A histidine, able both to stack against side chains and to hydrogen-bond, sits on a helix of the target, a restriction endonuclease from Novacetimonas (possibly just one domain). The site also includes hydrophobic strands and a loop bearing a glutamate. The binder is a 118-residue nanobody. Every structure and binding outcome here comes from computation, not experiment.

Target: MGEKRKQTSSKTEVHNEPAIEVKSNKVTLTVLNDTIRKKESVGAELIAIVSTQGFTKPAREEAKKRNISVAVIPEAVIIEHRKDREKDKK

Starting nanobody: QVQLVESGGGLVQPGGSLRLSCVASGFTSRFAIMNWFRQAPGKEREFVAGVNIFLDETYYADSVKGRFTVSRDDAKNTVYLQMNSLKPEDTGVYYCKRTEIILGEFLWGQGTQVTVSS

Numbering runs sequentially along each chain, not by an antibody scheme, and residues are the nanobody's unless marked as the target's. Each candidate modifies the incumbent, the best design so far, and its mutations carry forward only where stated.

## Candidate 1

The mutations are p.Ser29Lys in CDR1, p.Phe54Lys in CDR2 and p.Leu103Ser in CDR3. Ser29 grazes target His81, Phe54 rests on target Ile73, and Leu103 has no stable partner. Against the incumbent, the predicted binding outcome is a large loss. No reliable pose emerges. Placing a charge against a hydrophobic strand is one plausible cause.

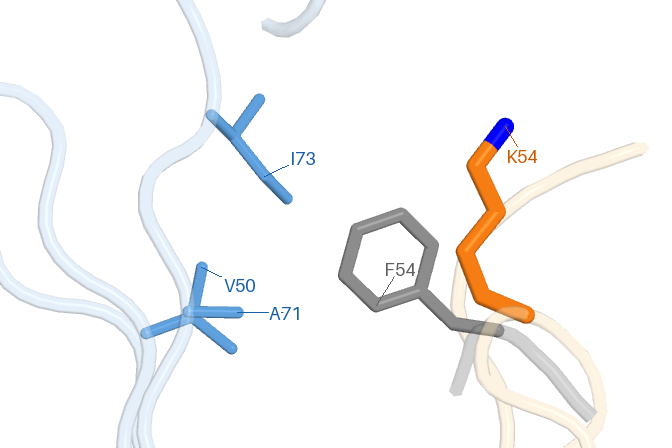
The p.Phe54Lys mutation is overlaid on the earlier pose, with the old side chain gray, the new orange, and target Val50, Ala71 and Ile73 blue. Here and below, any dashes link polar atoms that lie close in one sampled model; the description keeps to bonds found in a majority of the models.

## Candidate 2

Alone, p.Leu103Thr makes that unpartnered leucine smaller and more polar. With this mutation, affinity is expected to decrease. Thr103 now meets target Arg85, so the contacts leave the decline unexplained.

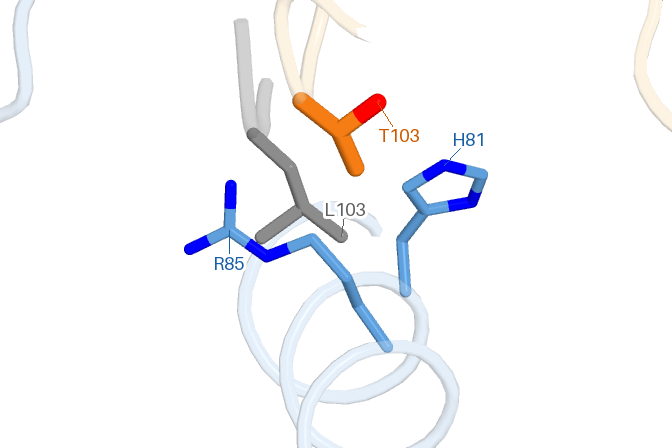
The p.Leu103Thr mutation appears with target His81 and Arg85.

## Candidate 3

Here p.Tyr59Lys replaces a CDR2 ring lying on target Pro18 and Ile47, and p.Phe106Leu a CDR3 ring touching target Arg5, Lys6 and Gln7. The variant is predicted to be strongly affinity-lowering. The pose shifts and Leu106 disengages, while Lys59 keeps target Pro18 but trades Ile47 for a salt bridge to target Glu45. That bridge apparently cannot repay the lost aromatic packing.

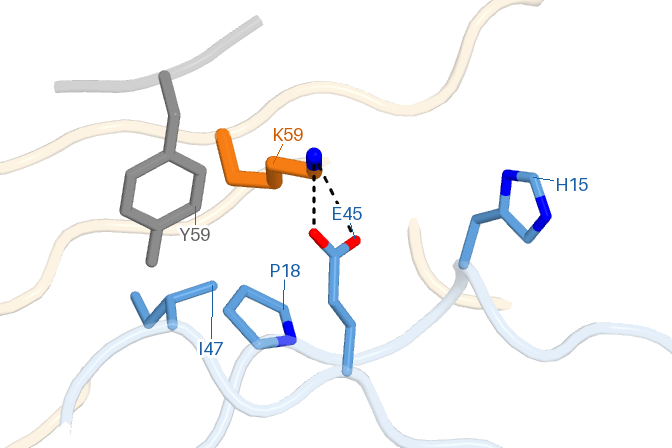
Target His15, Pro18, Glu45 and Ile47 accompany p.Tyr59Lys.

## Candidate 4

This candidate combines p.Phe54Pro, p.Tyr59Leu and p.Lys97Arg. The rings cover target Ile73, Pro18 and Ile47, and Lys97 in CDR3 forms a salt bridge with target Glu17. The computed binding outcome is a large loss, with no trustworthy pose. Arginine preserves the charge, so suspicion falls on the missing rings, though nothing is isolated.

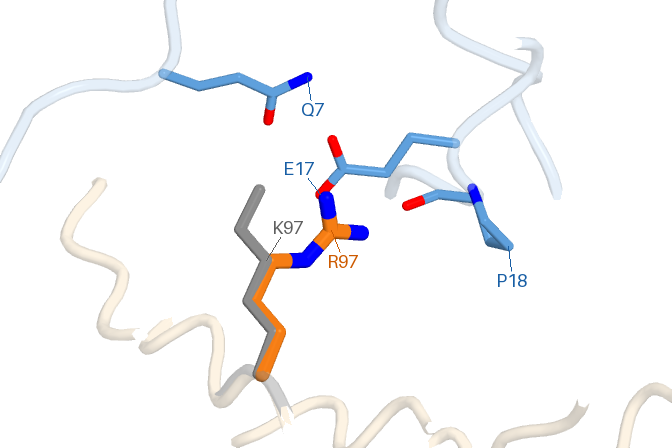
Overlaid on the earlier pose, p.Lys97Arg appears with target Gln7, Glu17 and Pro18.

## Candidate 5

In CDR1, p.Ile33Leu reshapes a side chain touching target Ile20. In CDR3, p.Glu100Asp shortens an acid that leans on and hydrogen-bonds to target His81. Affinity is expected to increase, and this becomes the incumbent. Both residues keep their partners, but the pose shifts, separating framework Phe37 and Arg45 from target Val14. Either mutation might improve the fit, and the contacts do not settle which.

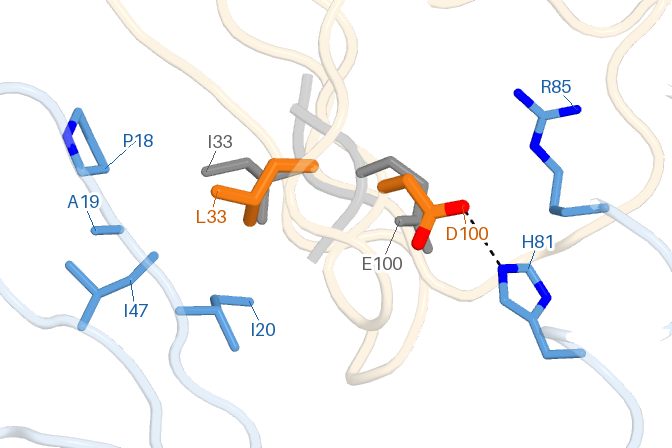
Target Pro18, Ala19, Ile20, Ile47, His81 and Arg85 accompany p.Ile33Leu and p.Glu100Asp.

## Candidate 6

Next come p.Ser29Gly, p.Tyr59Met and p.Asp100Ser. Ser29 brushes target His81, Asp100 hydrogen-bonds to it, and Tyr59 covers target Pro18 and Ile47. The variant is modelled as strongly affinity-lowering and cannot be placed reliably. Removing a ring and an acid together may loosen separate parts of the interface.

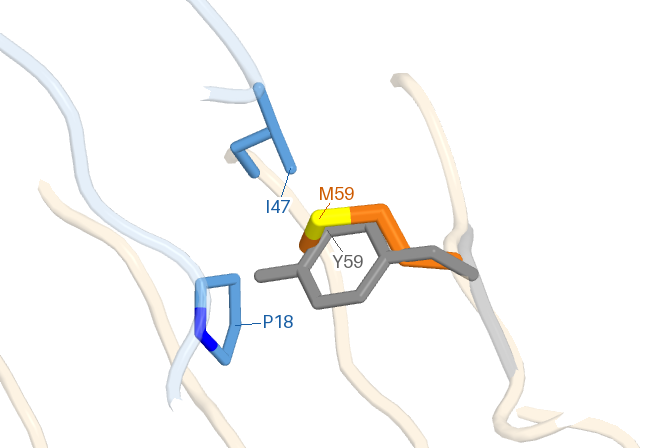
The p.Tyr59Met mutation appears with target Pro18 and Ile47.

## Candidate 7

The mutation p.Gly104Ile adds bulk at a CDR3 position without lasting target contact. The predicted binding outcome is a loss. Ile104 finds no partner either, and the pose moves. Perhaps a branched residue restricts the loop in this particular background.

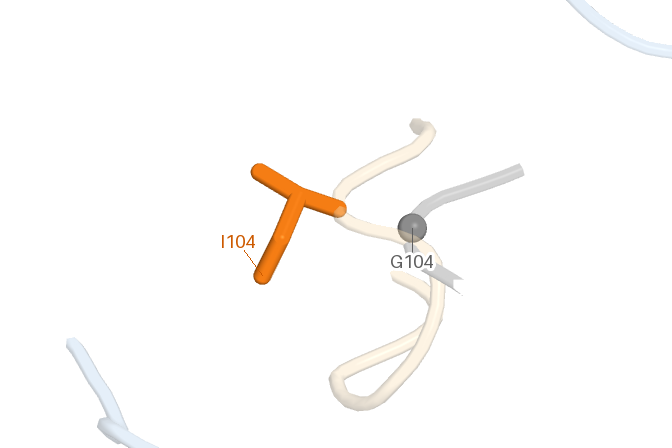
The p.Gly104Ile mutation has no target residue near enough to draw.

## Candidate 8

This candidate carries p.Asn35Leu, p.Phe54Asp and p.Lys97His. Asn35 in CDR1 grazes target Pro18, Phe54 now covers target Val50, Ala71 and Ile73, and Lys97 pairs with target Glu17. Affinity is expected to fall sharply. In a shifted pose, Leu35 skims target Ile47, Asp54 disengages, and His97 lies on target Pro18 without the salt bridge. Lost hydrophobic burial and lost charge pairing could both contribute.

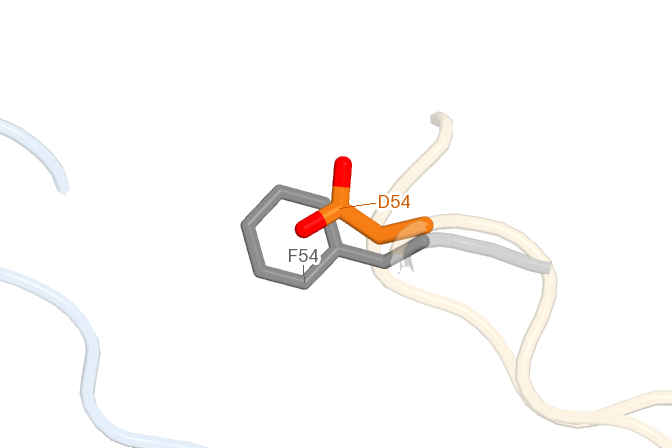
The p.Phe54Asp mutation is shown with the old binder overlaid on the new pose and no target residue close enough to draw.

## Candidate 9

The mutation p.Ile102Gln puts an amide where CDR3 presses against target Ile78 and His81. The variant is predicted to be strongly affinity-lowering, and no dependable pose remains. Since the mutation stands alone, it suggests that this helix face needs a nonpolar partner: burying an amide costs hydrogen bonds to water.

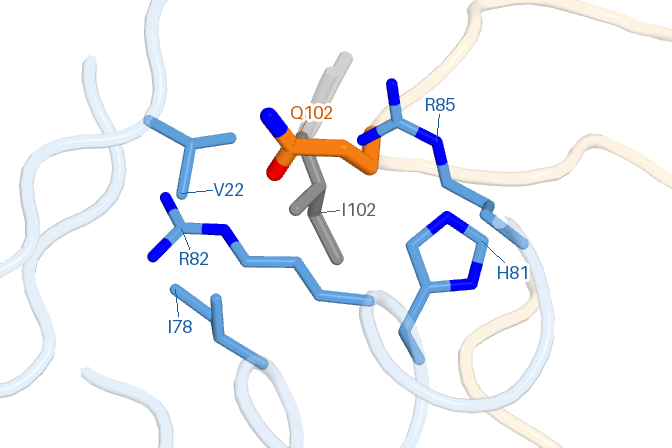
Target Val22, Ile78, His81, Arg82 and Arg85 accompany p.Ile102Gln.

## Candidate 10

With p.Leu33Met, the residue resting on target Ile20 becomes longer and unbranched. The computed binding outcome is a gain, making this the incumbent. The pose adjusts, and Met33 reaches target Pro18 as well as Ile20. Its flexibility probably lets it cover more nonpolar surface.

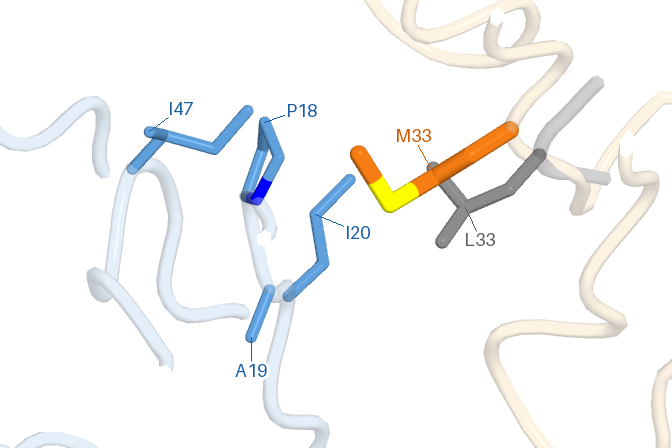
The p.Leu33Met mutation appears with target Pro18, Ala19, Ile20 and Ile47.

## Candidate 11

The mutations are p.Glu57Gln, p.Thr99Lys and p.Leu103Thr. Glu57 in CDR2 hydrogen-bonds to target Ser69, Thr99 in CDR3 lacks a regular partner, and Leu103 now touches target His81, Arg82 and Arg85. Affinity is expected to increase, and all three carry forward.

Gln57 keeps its bond, settles against target Ile47 and hydrogen-bonds to that residue's backbone. Lys99 stays unpartnered, Thr103 retains only target Arg85, and Asn35 gains a hydrogen bond to target Glu17. Unlike glutamate, glutamine can donate hydrogen bonds, an attractive explanation that is not tested alone.

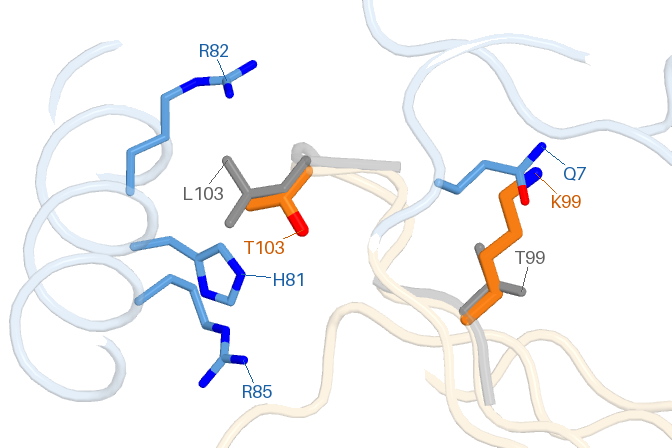
Target Gln7, His81, Arg82 and Arg85 accompany p.Leu103Thr and p.Thr99Lys.

## Candidate 12

Here p.Asn35Thr shortens the residue bonded to target Glu17, and p.Gly104Ile enlarges the unengaged glycine. The variant is modelled as roughly affinity-preserving, so the incumbent stays. Thr35 loses the bond, while Ile104 reaches target Lys6. These effects might cancel, or both might be small.

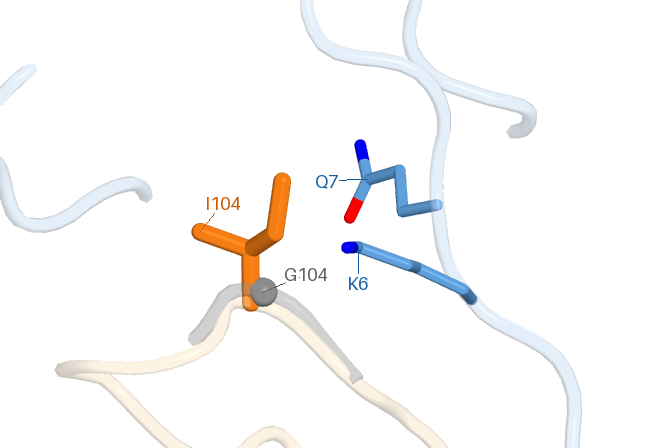
The p.Gly104Ile mutation appears with target Lys6 and Gln7.

## Candidate 13

In CDR1, p.Ala32Val joins p.Asn35Thr and p.Gly104Ile. Of the old residues, only Asn35 has a steady partner, target Glu17. The predicted binding outcome is a wash. None of the new side chains engages, although Phe27 gains contact with target His81, Asp84 and Arg85. This background seems to tolerate Ile104.

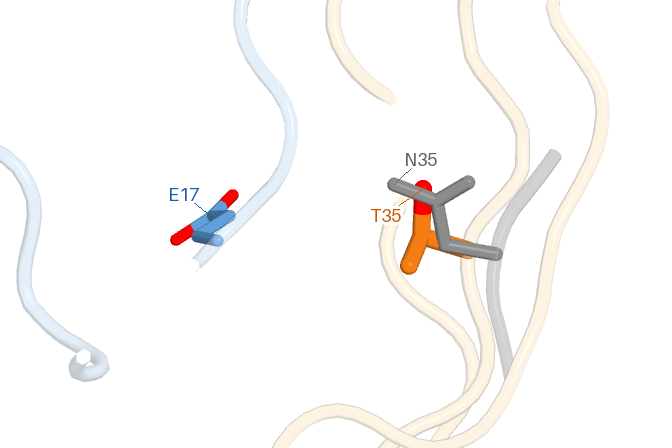
Target Glu17 accompanies p.Asn35Thr.

## Candidate 14

Now p.Asn35Thr alone alters the hydrogen-bond partner of target Glu17. Affinity is expected to stay about level. The bond disappears again, which suggests it is dispensable, perhaps because water substitutes readily.

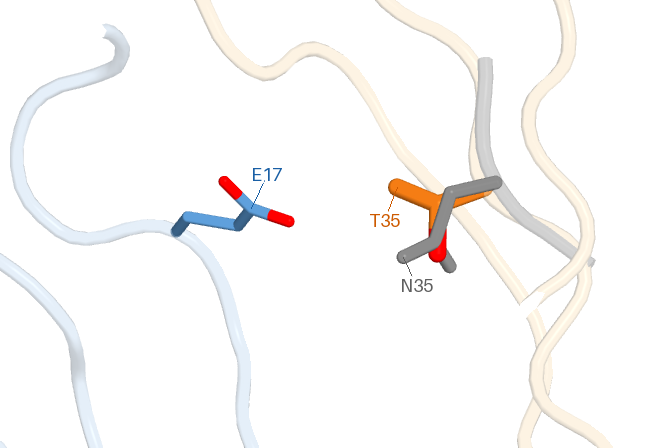
The lone p.Asn35Thr mutation appears with target Glu17.

## Candidate 15

The mutation p.Asp100Ser removes a carboxylate that hydrogen-bonds to target His81 and now forms a salt bridge with target Arg85. The variant is predicted to be affinity-lowering. Ser100 only brushes target Asp84, and in the shifted pose Ile102 loses a backbone hydrogen bond to target Arg82 and Glu105 a salt bridge to target Lys89. The acid likely anchors CDR3 along this basic helix.

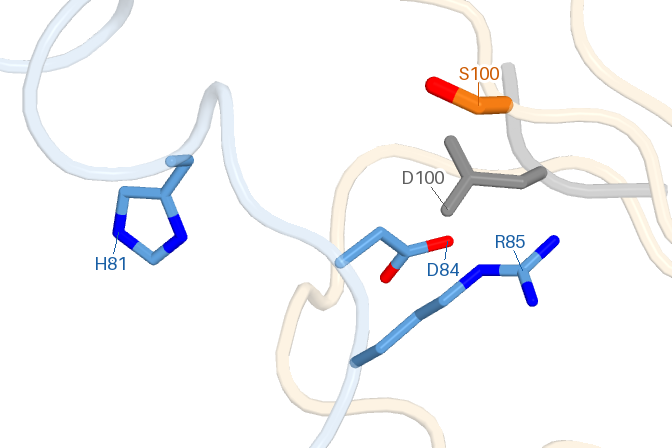
Target His81, Asp84 and Arg85 accompany p.Asp100Ser.

## Candidate 16

Together, p.Met33Ile, p.Gln57Glu and p.Thr103Leu restore starting residues. Met33 touches target Pro18 and Ile20, Gln57 target Ile47 and Ser69, and Thr103 target Arg85. The computed binding outcome is a large loss. Ile33 keeps the same partners and Leu103 regains target His81 and Arg82, but Glu57 releases target Ile47, and contacts around target Glu17 thin out. Those losses may outweigh the extra helix packing, though no single mutation can be blamed.

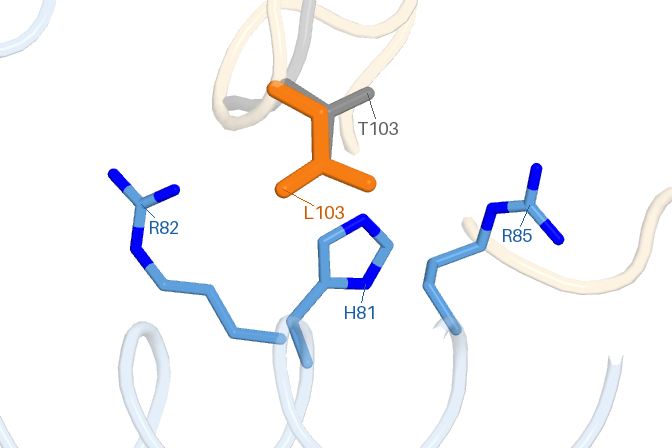
The p.Thr103Leu mutation appears with target His81, Arg82 and Arg85.

## Candidate 17

Alone, p.Met33Leu shortens the side chain spanning target Pro18 and Ile20. Affinity is expected to decrease. Leu33 holds only target Ile20, supporting the inference that methionine fits this patch better.

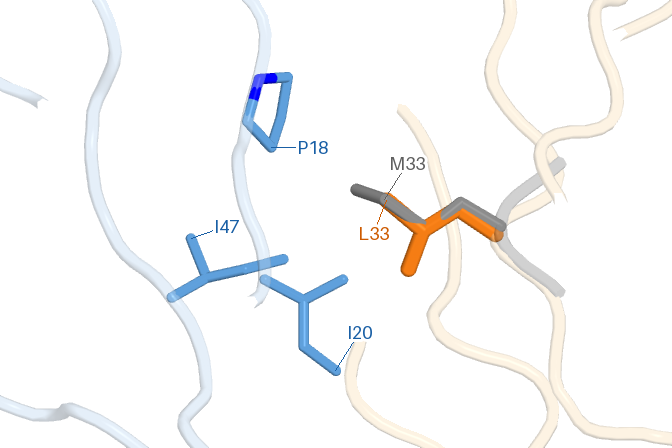
Target Pro18, Ile20 and Ile47 accompany p.Met33Leu.

## Candidate 18

This candidate combines p.Ser29Gly, p.Tyr59Phe and p.Phe106Trp. Ser29 now hydrogen-bonds to target His81, Tyr59 covers target Pro18 and Ile47, and Phe106 has no stable partner. The variant is modelled as affinity-lowering. Phe59 keeps its packing and Trp106 reaches target Arg5, Gln7 and Thr12, but Gly29 disengages and Gln57 lets go of target Ile47. The missing hydroxyls may matter more than the added aromatic surface.

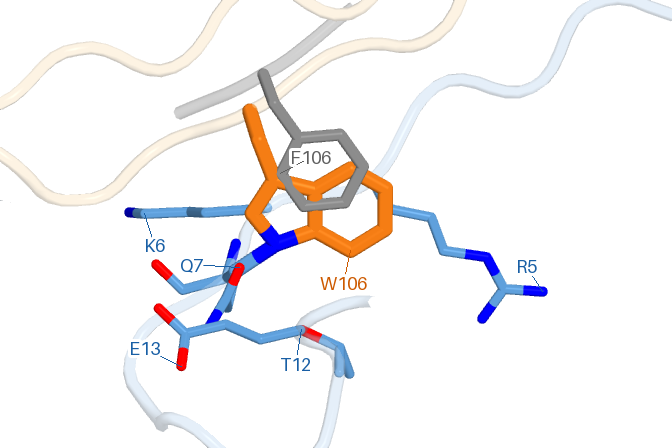
The p.Phe106Trp mutation appears with target Arg5, Lys6, Gln7, Thr12 and Glu13.

## What the predictions favor

Candidate 11 is the best overall, with a confidently modelled interface and far better predicted binding than the start. Its net mutations are p.Ile33Met, p.Glu57Gln, p.Thr99Lys, p.Glu100Asp and p.Leu103Thr.

Final nanobody: QVQLVESGGGLVQPGGSLRLSCVASGFTSRFAMMNWFRQAPGKEREFVAGVNIFLDQTYYADSVKGRFTVSRDDAKNTVYLQMNSLKPEDTGVYYCKRKDIITGEFLWGQGTQVTVSS

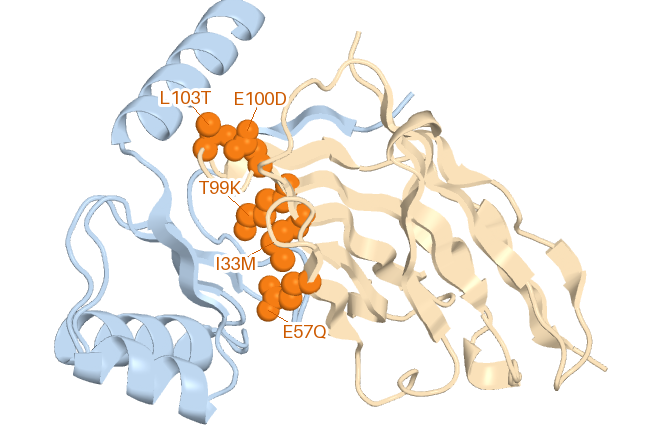
The final complex shows the target in pale blue, the binder in pale orange, and side chains that differ from the start as orange spheres.

Along the target's helix, the predictions favor hydrophobic Ile102 against target Ile78 and His81, and acidic Asp100 facing target His81 and Arg85. Over target Pro18 and Ile20, they favor flexible Met33. Single mutations support all three choices.

Evidence from combined mutations also favors aromatic Phe54 and Tyr59 on the nonpolar patches, an amide at 57 beside target Ile47, and Lys97 opposite target Glu17. Position 35 accepts threonine as well as asparagine. The predictions argue against making 102 polar, removing the acid at 100, shortening 33 to leucine, or replacing the CDR2 rings with charged side chains.